# Fitting a minibinder to a DUF2750 protein

The surface this binder covers, on a DUF2750 domain-containing protein from Echinimonadaceae, is an exposed strand edge flanked by loops and a helical patch. The binder has 63 residues and lays its first strand along that edge, backbone to backbone.

Target sequence: MSEYSEQQITEWGQQNEEQRFDLFLGLAVKHKQVWALSDDQGCLIVDSDGEQLLPVWPLEVFAKAASVEEWQGLEPLAISLEDWEQKWLPGMENDVIDVAVFPDLEGSSEVIAAEELAVHLKLQKKKAPIA

Starting binder: RRGWKALILLFFFYRDDDGDDDGDYYFFARAYDRLELDEEEREAVAAAARARFEEFVAERRRQ

Backbone model:
């Protein structure tokens, strides 16, 4: 049973890129995890004109909703915030894989370098606790 | 998604120090085009990548 209503999920998914970026930071820190998509072998990334991006979502339901059309058959992959910050983001920085944060179904998203997203997450943790 | 080509990133983490939880973690990855390969081809690419990763780890642990 989801902590959030279907109405809340719908409203969040309809926000613009900048609003979804802020939502991602808040929810990822609150729940201490991020979500990607995967198959049996690995994790989804996308190539956008030679730039490699790893799409992430703040909640499983959003990652699952994105597994349509050419992404059909992929499943949500939970990544703990600890692993995200200590393993994934440093490795992505080394391999020059940027992050597509909370993309919508048309592929609209904020795109940010791995090391820059790490700074944003650190700052988000310094904000007042979210009730 | 328009303008986005979907790939599968094969990634591996390992610790550099045996028996020591302070070891380094490394991201070791390879990507393939999910839509260009059938299931058997994807499994073969993944198996080859895993085998090469295991060789990499074994080589480093001998040094």
């Amino acid at each position: 049973m989801s902590e959030y209503s279907e109405q809340q999920i719908t409203e969040w998914g309809q926000q613009n890129e900048e609003q979804r970026f802020d939502l991602f930071l808040g929810l990822a820190v609150k729940h201490k995890q991020v979500w990607a998509l995967s198959d049996d072998q690995g994790c989804l990334i996308v190539d956008s004109d030679g730039e490699q991006l790893l799409p992430v979502w703040p909640l499983e339901v959003f990652a699952k909703a994105a597994s349509v059309e050419e992404w059909q058959g992929l499943e949500p992959l939970a990544i703990s915030l600890e692993d995200w910050e200590q393993k994934w983001l440093p490795g992505m920085e080394n391999d020059v894989i940027d992050v597509a944060v909370f993309p919508d179904l048309e592929g609209s998203s904020e795109v940010i370098a791995a090391e820059e997203l790490a700074v944003h997450l650190k700052l988000q943790k310094k904000k007042a606790p979210i009730a | 998604r328009r303008g986005w080509k979907a790939l599968i990133l094969l990634f591996f983490f390992y610790r550099d120090d045996d028996g020591d939880d302070d070891g380094d973690y490394y991201f070791f990855a390879r990507a393939y085009d999910r839509l260009e390969l059938d299931e058997e081809e994807r499994e073969a690419v993944a198996a080859a990548a895993r085998a090469r990763f295991e060789e990499f780890v074994a080589e480093r642990r001998r040094q």

All structures and binding effects described here are computed, not measured. Every substitution is made in the binder, and each design is built on and compared with the baseline, the best design up to that point.

## Design 1

Is R1→V with L10→S predicted to be a gain-of-affinity change?

No, it is predicted to reduce affinity. In the baseline, the binder's loop residue R1 hydrogen-bonds to the backbone of target A66 and rests against target W71 and G107, while L10 in the first strand meets target Q41. The variant cannot be placed reliably, and neither substitution can be blamed alone.

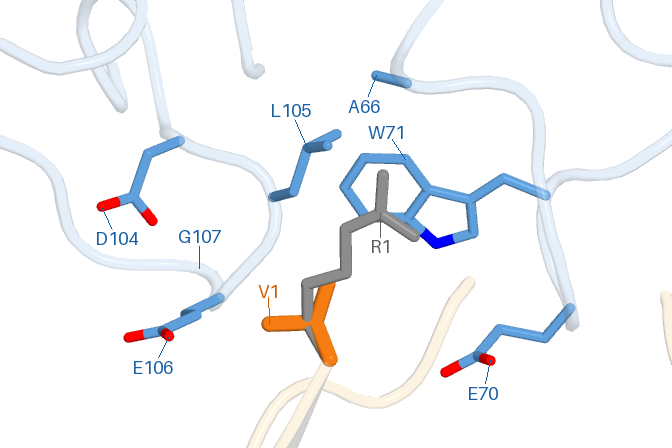
R1→V near target A66, W71 and G107, with the old side chain gray, the new one orange and target residues blue. Here and below, any dashes link polar atoms that lie close in one sampled model; the discussion ignores those that don't recur across predictions.

## Design 2

Is weaker binding expected from L7→F, F13→Y and Y32→D?

Yes, weaker binding is predicted. Binder L7 pairs with target I45, F13 lies against target K87 and W88, and Y32 hydrogen-bonds to target D39. An aspartate might repel D39, but the variant's position is uncertain and the substitutions are not tested separately.

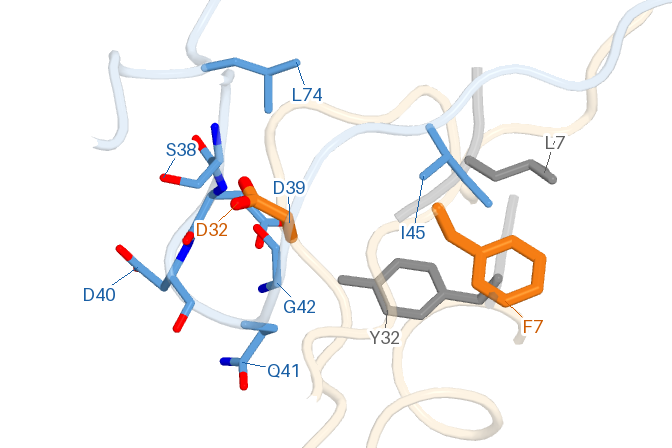
L7→F and Y32→D, laid onto the baseline's pose, near target I45 and D39.

## Design 3

Which way does predicted affinity move with F11→V and A44→E?

Upward, and both enter the baseline. In the first strand, V11 keeps phenylalanine's contact with target W88 but gives up target G42 and C43. Binder F27 gains contact with target M92 and D95, so the smaller side chain may let the sheet settle against the helical patch. Position 44, in the binder's helix, has no lasting contact before or after, though it could still contribute.

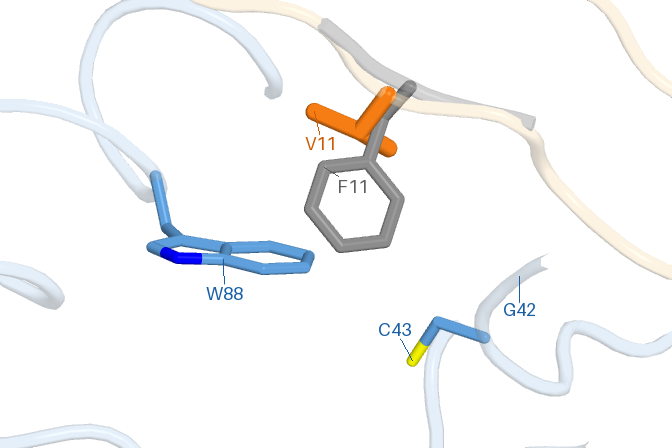
F11→V beside target G42, C43 and W88.

## Design 4

Is R34→N predicted to be a gain-of-affinity substitution?

No, predicted affinity falls sharply. From a binder loop, R34 hydrogen-bonds to the backbone of target E70 and Q72 and leans on target L74. Asparagine has less reach and different backbone preferences, but without a dependable model of the complex the cause stays open.

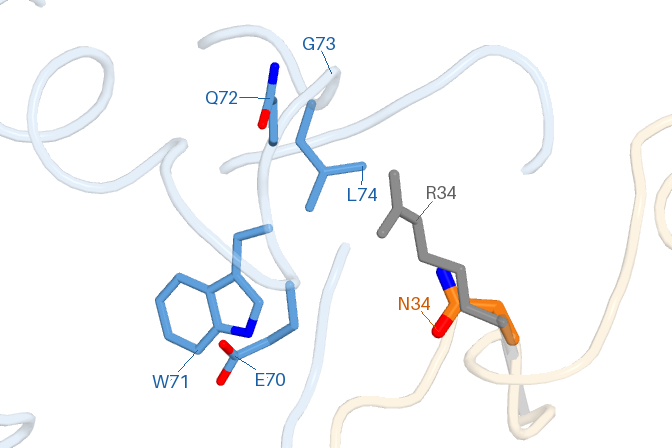
R34→N near target E70, Q72 and L74.

## Design 5

Would one expect the L9→V variant to bind less well than the baseline?

Yes, weaker binding is expected. Valine keeps the first strand's backbone hydrogen bond to target C43 and its contact with target I45. It also nestles against C43 but no longer reaches target I97, and binder F27 loses target D95. Leucine's length seems to suit this hydrophobic spot better.

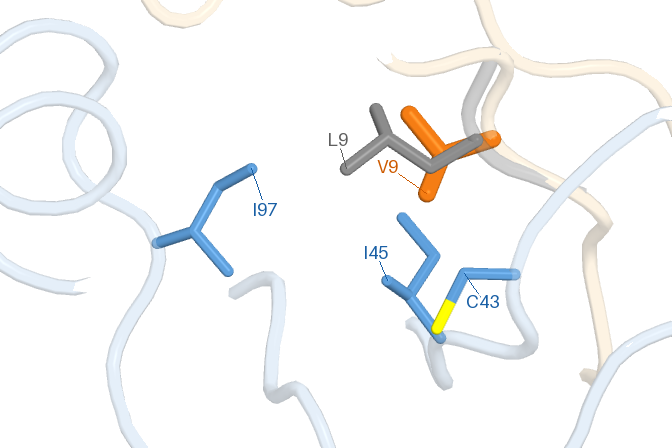
L9→V among target C43, I45 and I97.

## Design 6

In which direction do Y32→N and R34→V take modelled affinity?

Steeply downward, by prediction. Both shorten side chains that reach target loops: Y32 bonds to target D39, and R34 to the backbone of target E70 and Q72. No trustworthy arrangement emerges to show which loss matters.

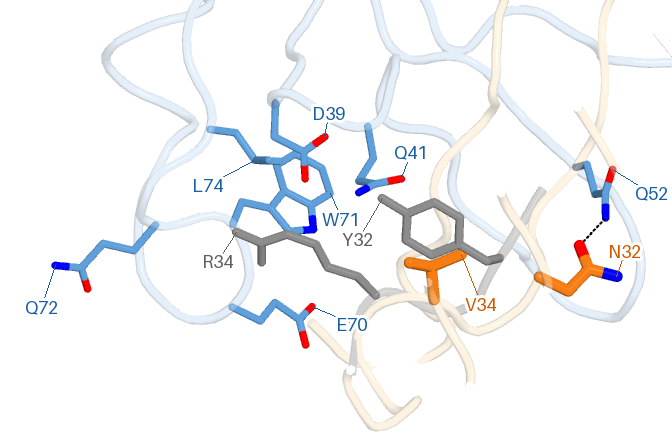
R34→V and Y32→N near target D39, E70, Q72 and L74.

## Design 7

Does F27→M bring a gain in computed affinity?

Yes, predicted affinity improves, and M27 joins the baseline. From the second strand, methionine covers target G91, M92 and D95 as phenylalanine does, while dropping target I97. A flexible side chain may follow the helix surface more comfortably than a rigid ring, though the contacts alone do not explain the gain.

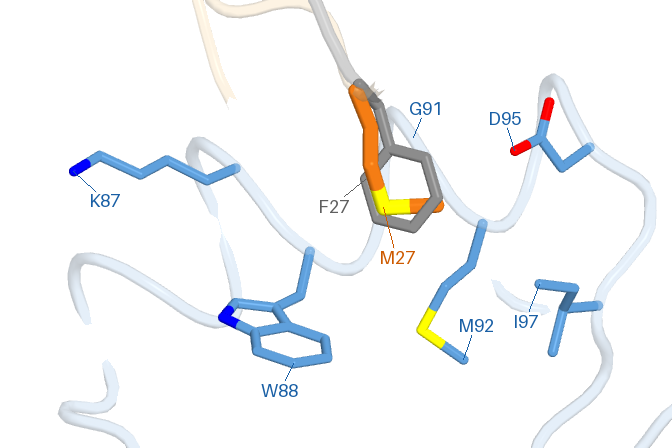
F27→M beside target G91, M92, D95 and I97.

## Design 8

Should G3→Y with L9→M be expected to weaken binding?

Yes, much weaker binding is expected, with no clear bound position. Binder G3 sits in a loop that grazes target D47, S48 and D49, and L9 fits against target I45 and I97. Tyrosine could crowd or stiffen the loop, or methionine could fit less well than branched leucine.

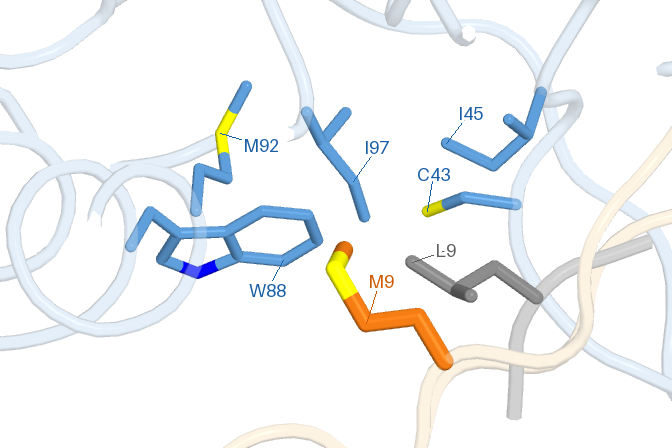
L9→M near target C43, I45 and I97.

## Design 9

Where does predicted affinity go with F13→D, M27→F and E43→A?

Far downward. Binder position 27 reverts to its less favored ring, and helix residue E43 only brushes target Q41 in the baseline. F13→D puts a charge where an aromatic ring covers target K87 and W88. That is plausibly costly, but the effect is not isolated and the new contacts are uncertain.

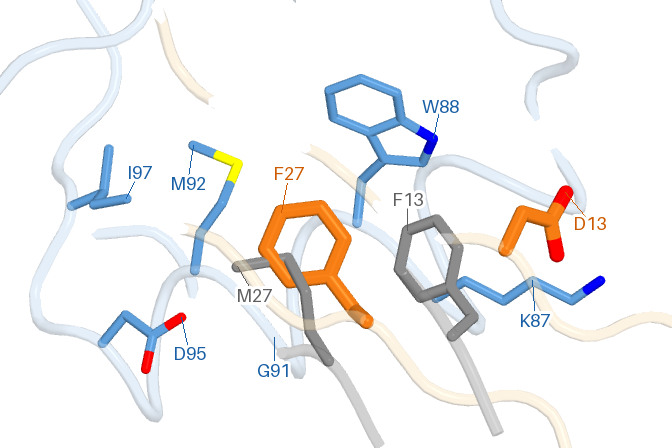
M27→F and F13→D near target K87, W88, G91 and M92.

## Design 10

Do F13→V, M27→Y and R34→I add up to a gain in predicted affinity?

No, they greatly reduce computed affinity and leave the binder without a convincing placement. F13 and M27 both face the target's helical patch, where valine offers less surface and tyrosine more bulk. Isoleucine cannot make R34's side-chain hydrogen bond to the backbone of target Q72. Any of these may contribute.

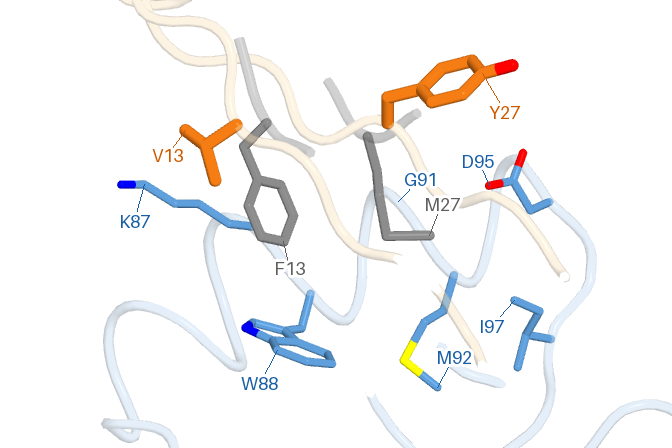
M27→Y and F13→V near target K87, W88, M92 and D95.

## Design 11

Is poorer binding to be expected with L9→F?

Yes, far poorer binding is predicted. The variant's contacts cannot be assigned, but a ring may be too bulky for the space leucine fills beside target I45 and I97. Since the smaller valine also loses ground, this site appears selective for size and shape.

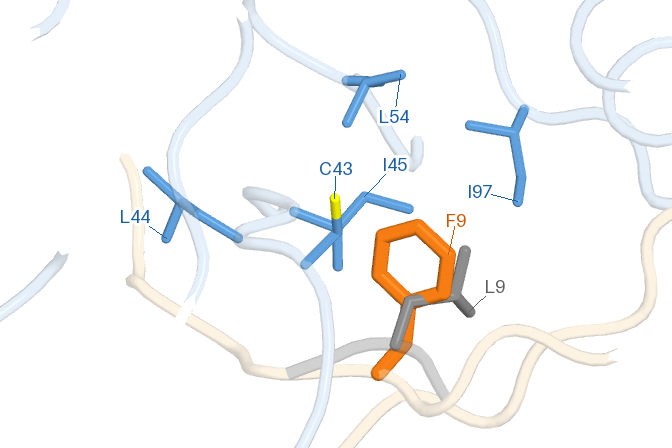
L9→F among target C43, I45, L54 and I97.

## Design 12

Which way does A29→S move modelled affinity?

Sharply downward, in the prediction. A29, in the second strand, only skims target D95, and serine holds no steady contact. Binder L9 also loses target I97, and M27 loses target D95. A polar hydroxyl here may unsettle the hydrophobic packing nearby.

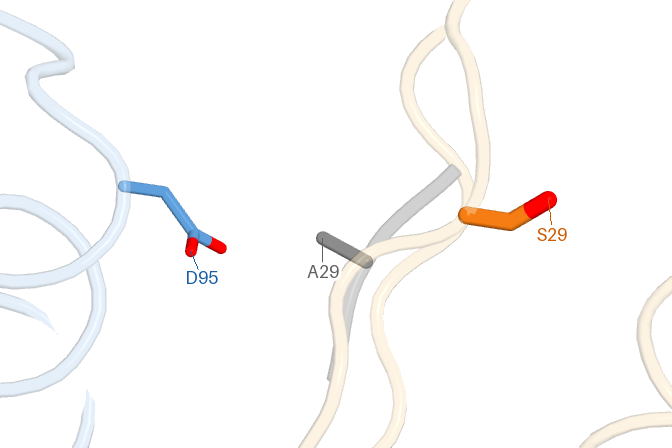
A29→S beside target D95.

## Design 13

Is Y32→R expected to be an affinity-raising substitution?

No, it is predicted to cut affinity severely. In this baseline, second-strand Y32 makes only glancing contact with target D39 and Q41. Arginine might seem a natural partner for the aspartate, yet no reliable complex results. Such light contacts do not explain so large a loss.

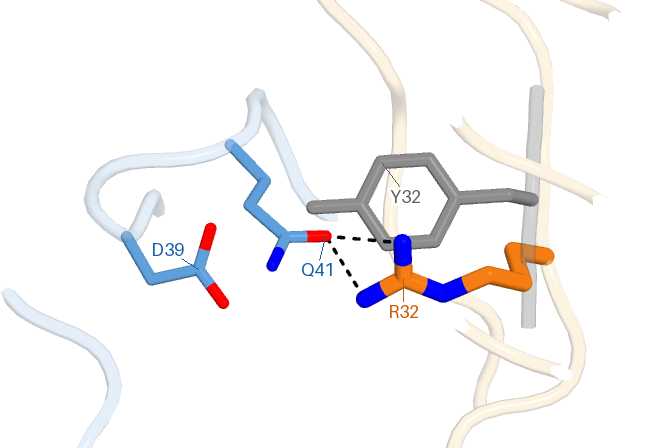
Y32→R near target D39 and Q41.

## Design 14

Is the L7→G variant expected to bind less well than the baseline?

Yes, it is expected to bind far less well. The backbone hydrogen bond to target I45 survives, but the side-chain contact with it disappears, and binder M27 loses target D95. Glycine favors strands poorly, so it may also loosen the binder's pairing edge.

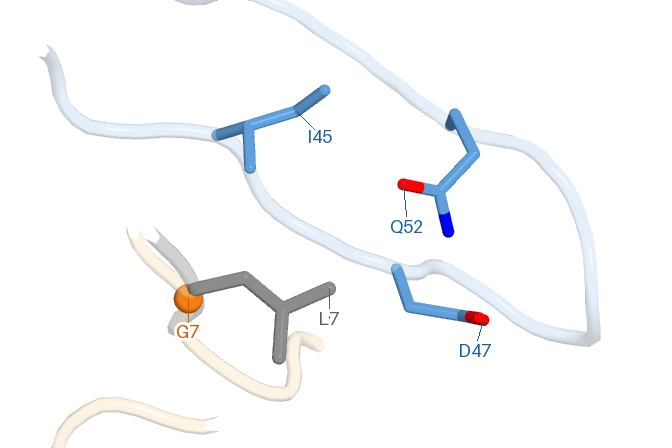
L7→G near target I45, D47 and Q52.

## Design 15

In which direction does computed affinity shift with K5→Y?

A long way down. K5, in the first strand, pairs with target D47 through its backbone, which tyrosine could do in principle. Losing a positive charge near an acidic stretch may matter, but the variant's placement is too uncertain to tell.

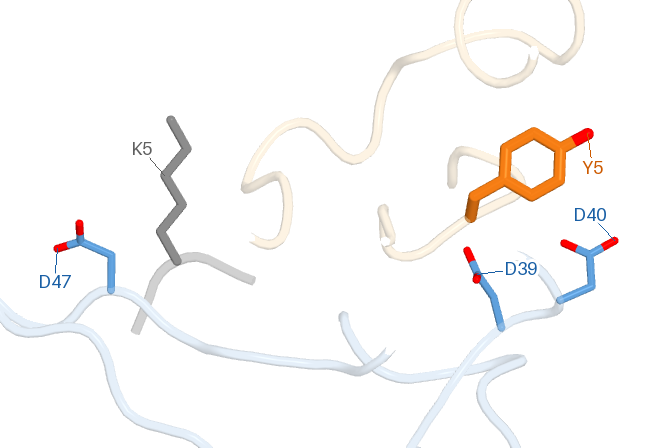
K5→Y, laid onto the baseline's pose, with target D39, D40 and D47.

## Design 16

Do Y25→W, R34→L and A46→Y bring a gain in predicted affinity?

Yes, modelled affinity improves, and all three pass into the baseline. On the binder's helix, where alanine only grazes target Q41, Y46 lies against it and hydrogen-bonds to target D39. In the loops, W25 keeps tyrosine's contact with target K87, while L34 gives up target Q72 and L74, so arginine's contacts are dispensable in this setting.

Elsewhere, binder W4 gains target A100, L9 settles against target C43, and L7 loses its packing against target I45. The new hydrogen bond is an appealing explanation, but this design cannot apportion credit.

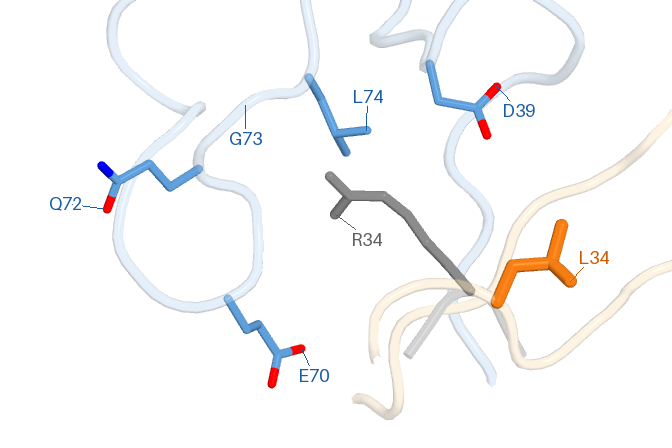
R34→L near target E70, Q72 and L74.

## Design 17

Is weaker binding expected with L10→V?

No, better binding is predicted, and V10 is carried forward. Valine touches target Q41 more lightly than leucine does, and binder I8 loses target D39. These contacts do not explain the gain, which may reflect valine's preference for strands.

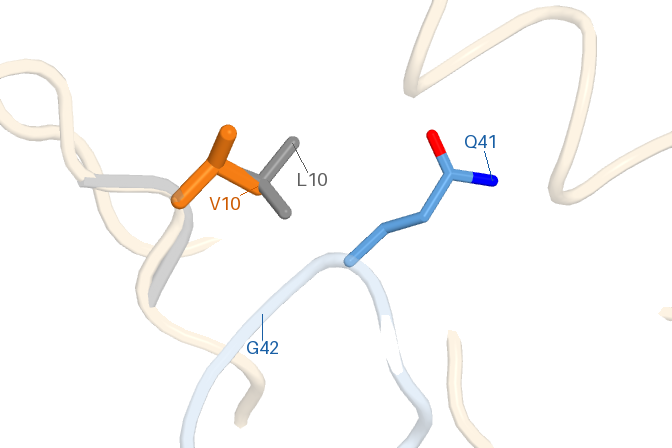
L10→V beside target Q41 and G42.

## Design 18

Which way does predicted affinity move with Y46→A?

Downward, so tyrosine stays. Alanine still meets target Q41 but cannot hydrogen-bond to target D39. Binder I8 regains contact with D39, while binder E39 comes close to the like-charged target D40. This reversal isolates Y46 and suggests that its reach and hydroxyl help.

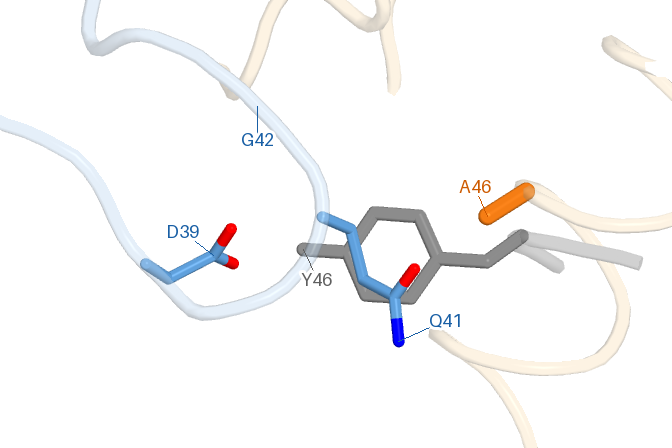
Y46→A near target D39, Q41 and G42.

## Which design comes out best?

Design 17 does, with predicted binding far better than the start and a confidently modelled interface. It carries L10→V, F11→V, Y25→W, F27→M, R34→L, A44→E and A46→Y.

Final binder: RRGWKALILVVFFYRDDDGDDDGDWYMFARAYDLLELDEEEREEVYAAARARFEEFVAERRRQ

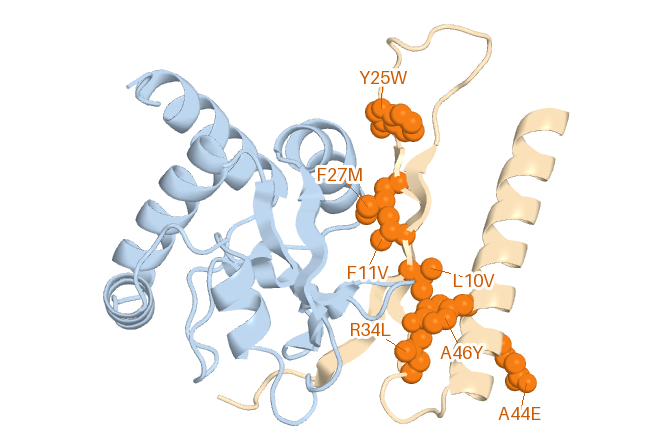
The whole final complex, with the target pale blue, the binder pale orange and side chains that differ from the start as orange spheres.

## What does this target want from a binder?

The predictions favor a strand whose K5, L7 and L9 pair with the backbone of target D47, I45 and C43. Leucine is the best residue tried at position 9, and valine suits positions 10 and 11, although V11 is never tested alone. Binder W4, never varied, sits among target V46, L53, W71 and P103.

Against the target's helical patch, the favored design has aromatic F13 and W25 at target K87, with F13 also on W88, and flexible M27 over target G91, M92 and D95. From the binder's helix, the predictions favor a tyrosine at position 46 that reaches target D39, with binder E43 hydrogen-bonding to target Q41 nearby.

They argue against glycine at binder position 7, valine or phenylalanine at 9, tyrosine at 5, serine at 29, arginine at 32 and asparagine at 34. Replacing F13 is also disfavored, though only in combinations. Positions 29 and 32 show that a residue with little target contact is not necessarily free to change.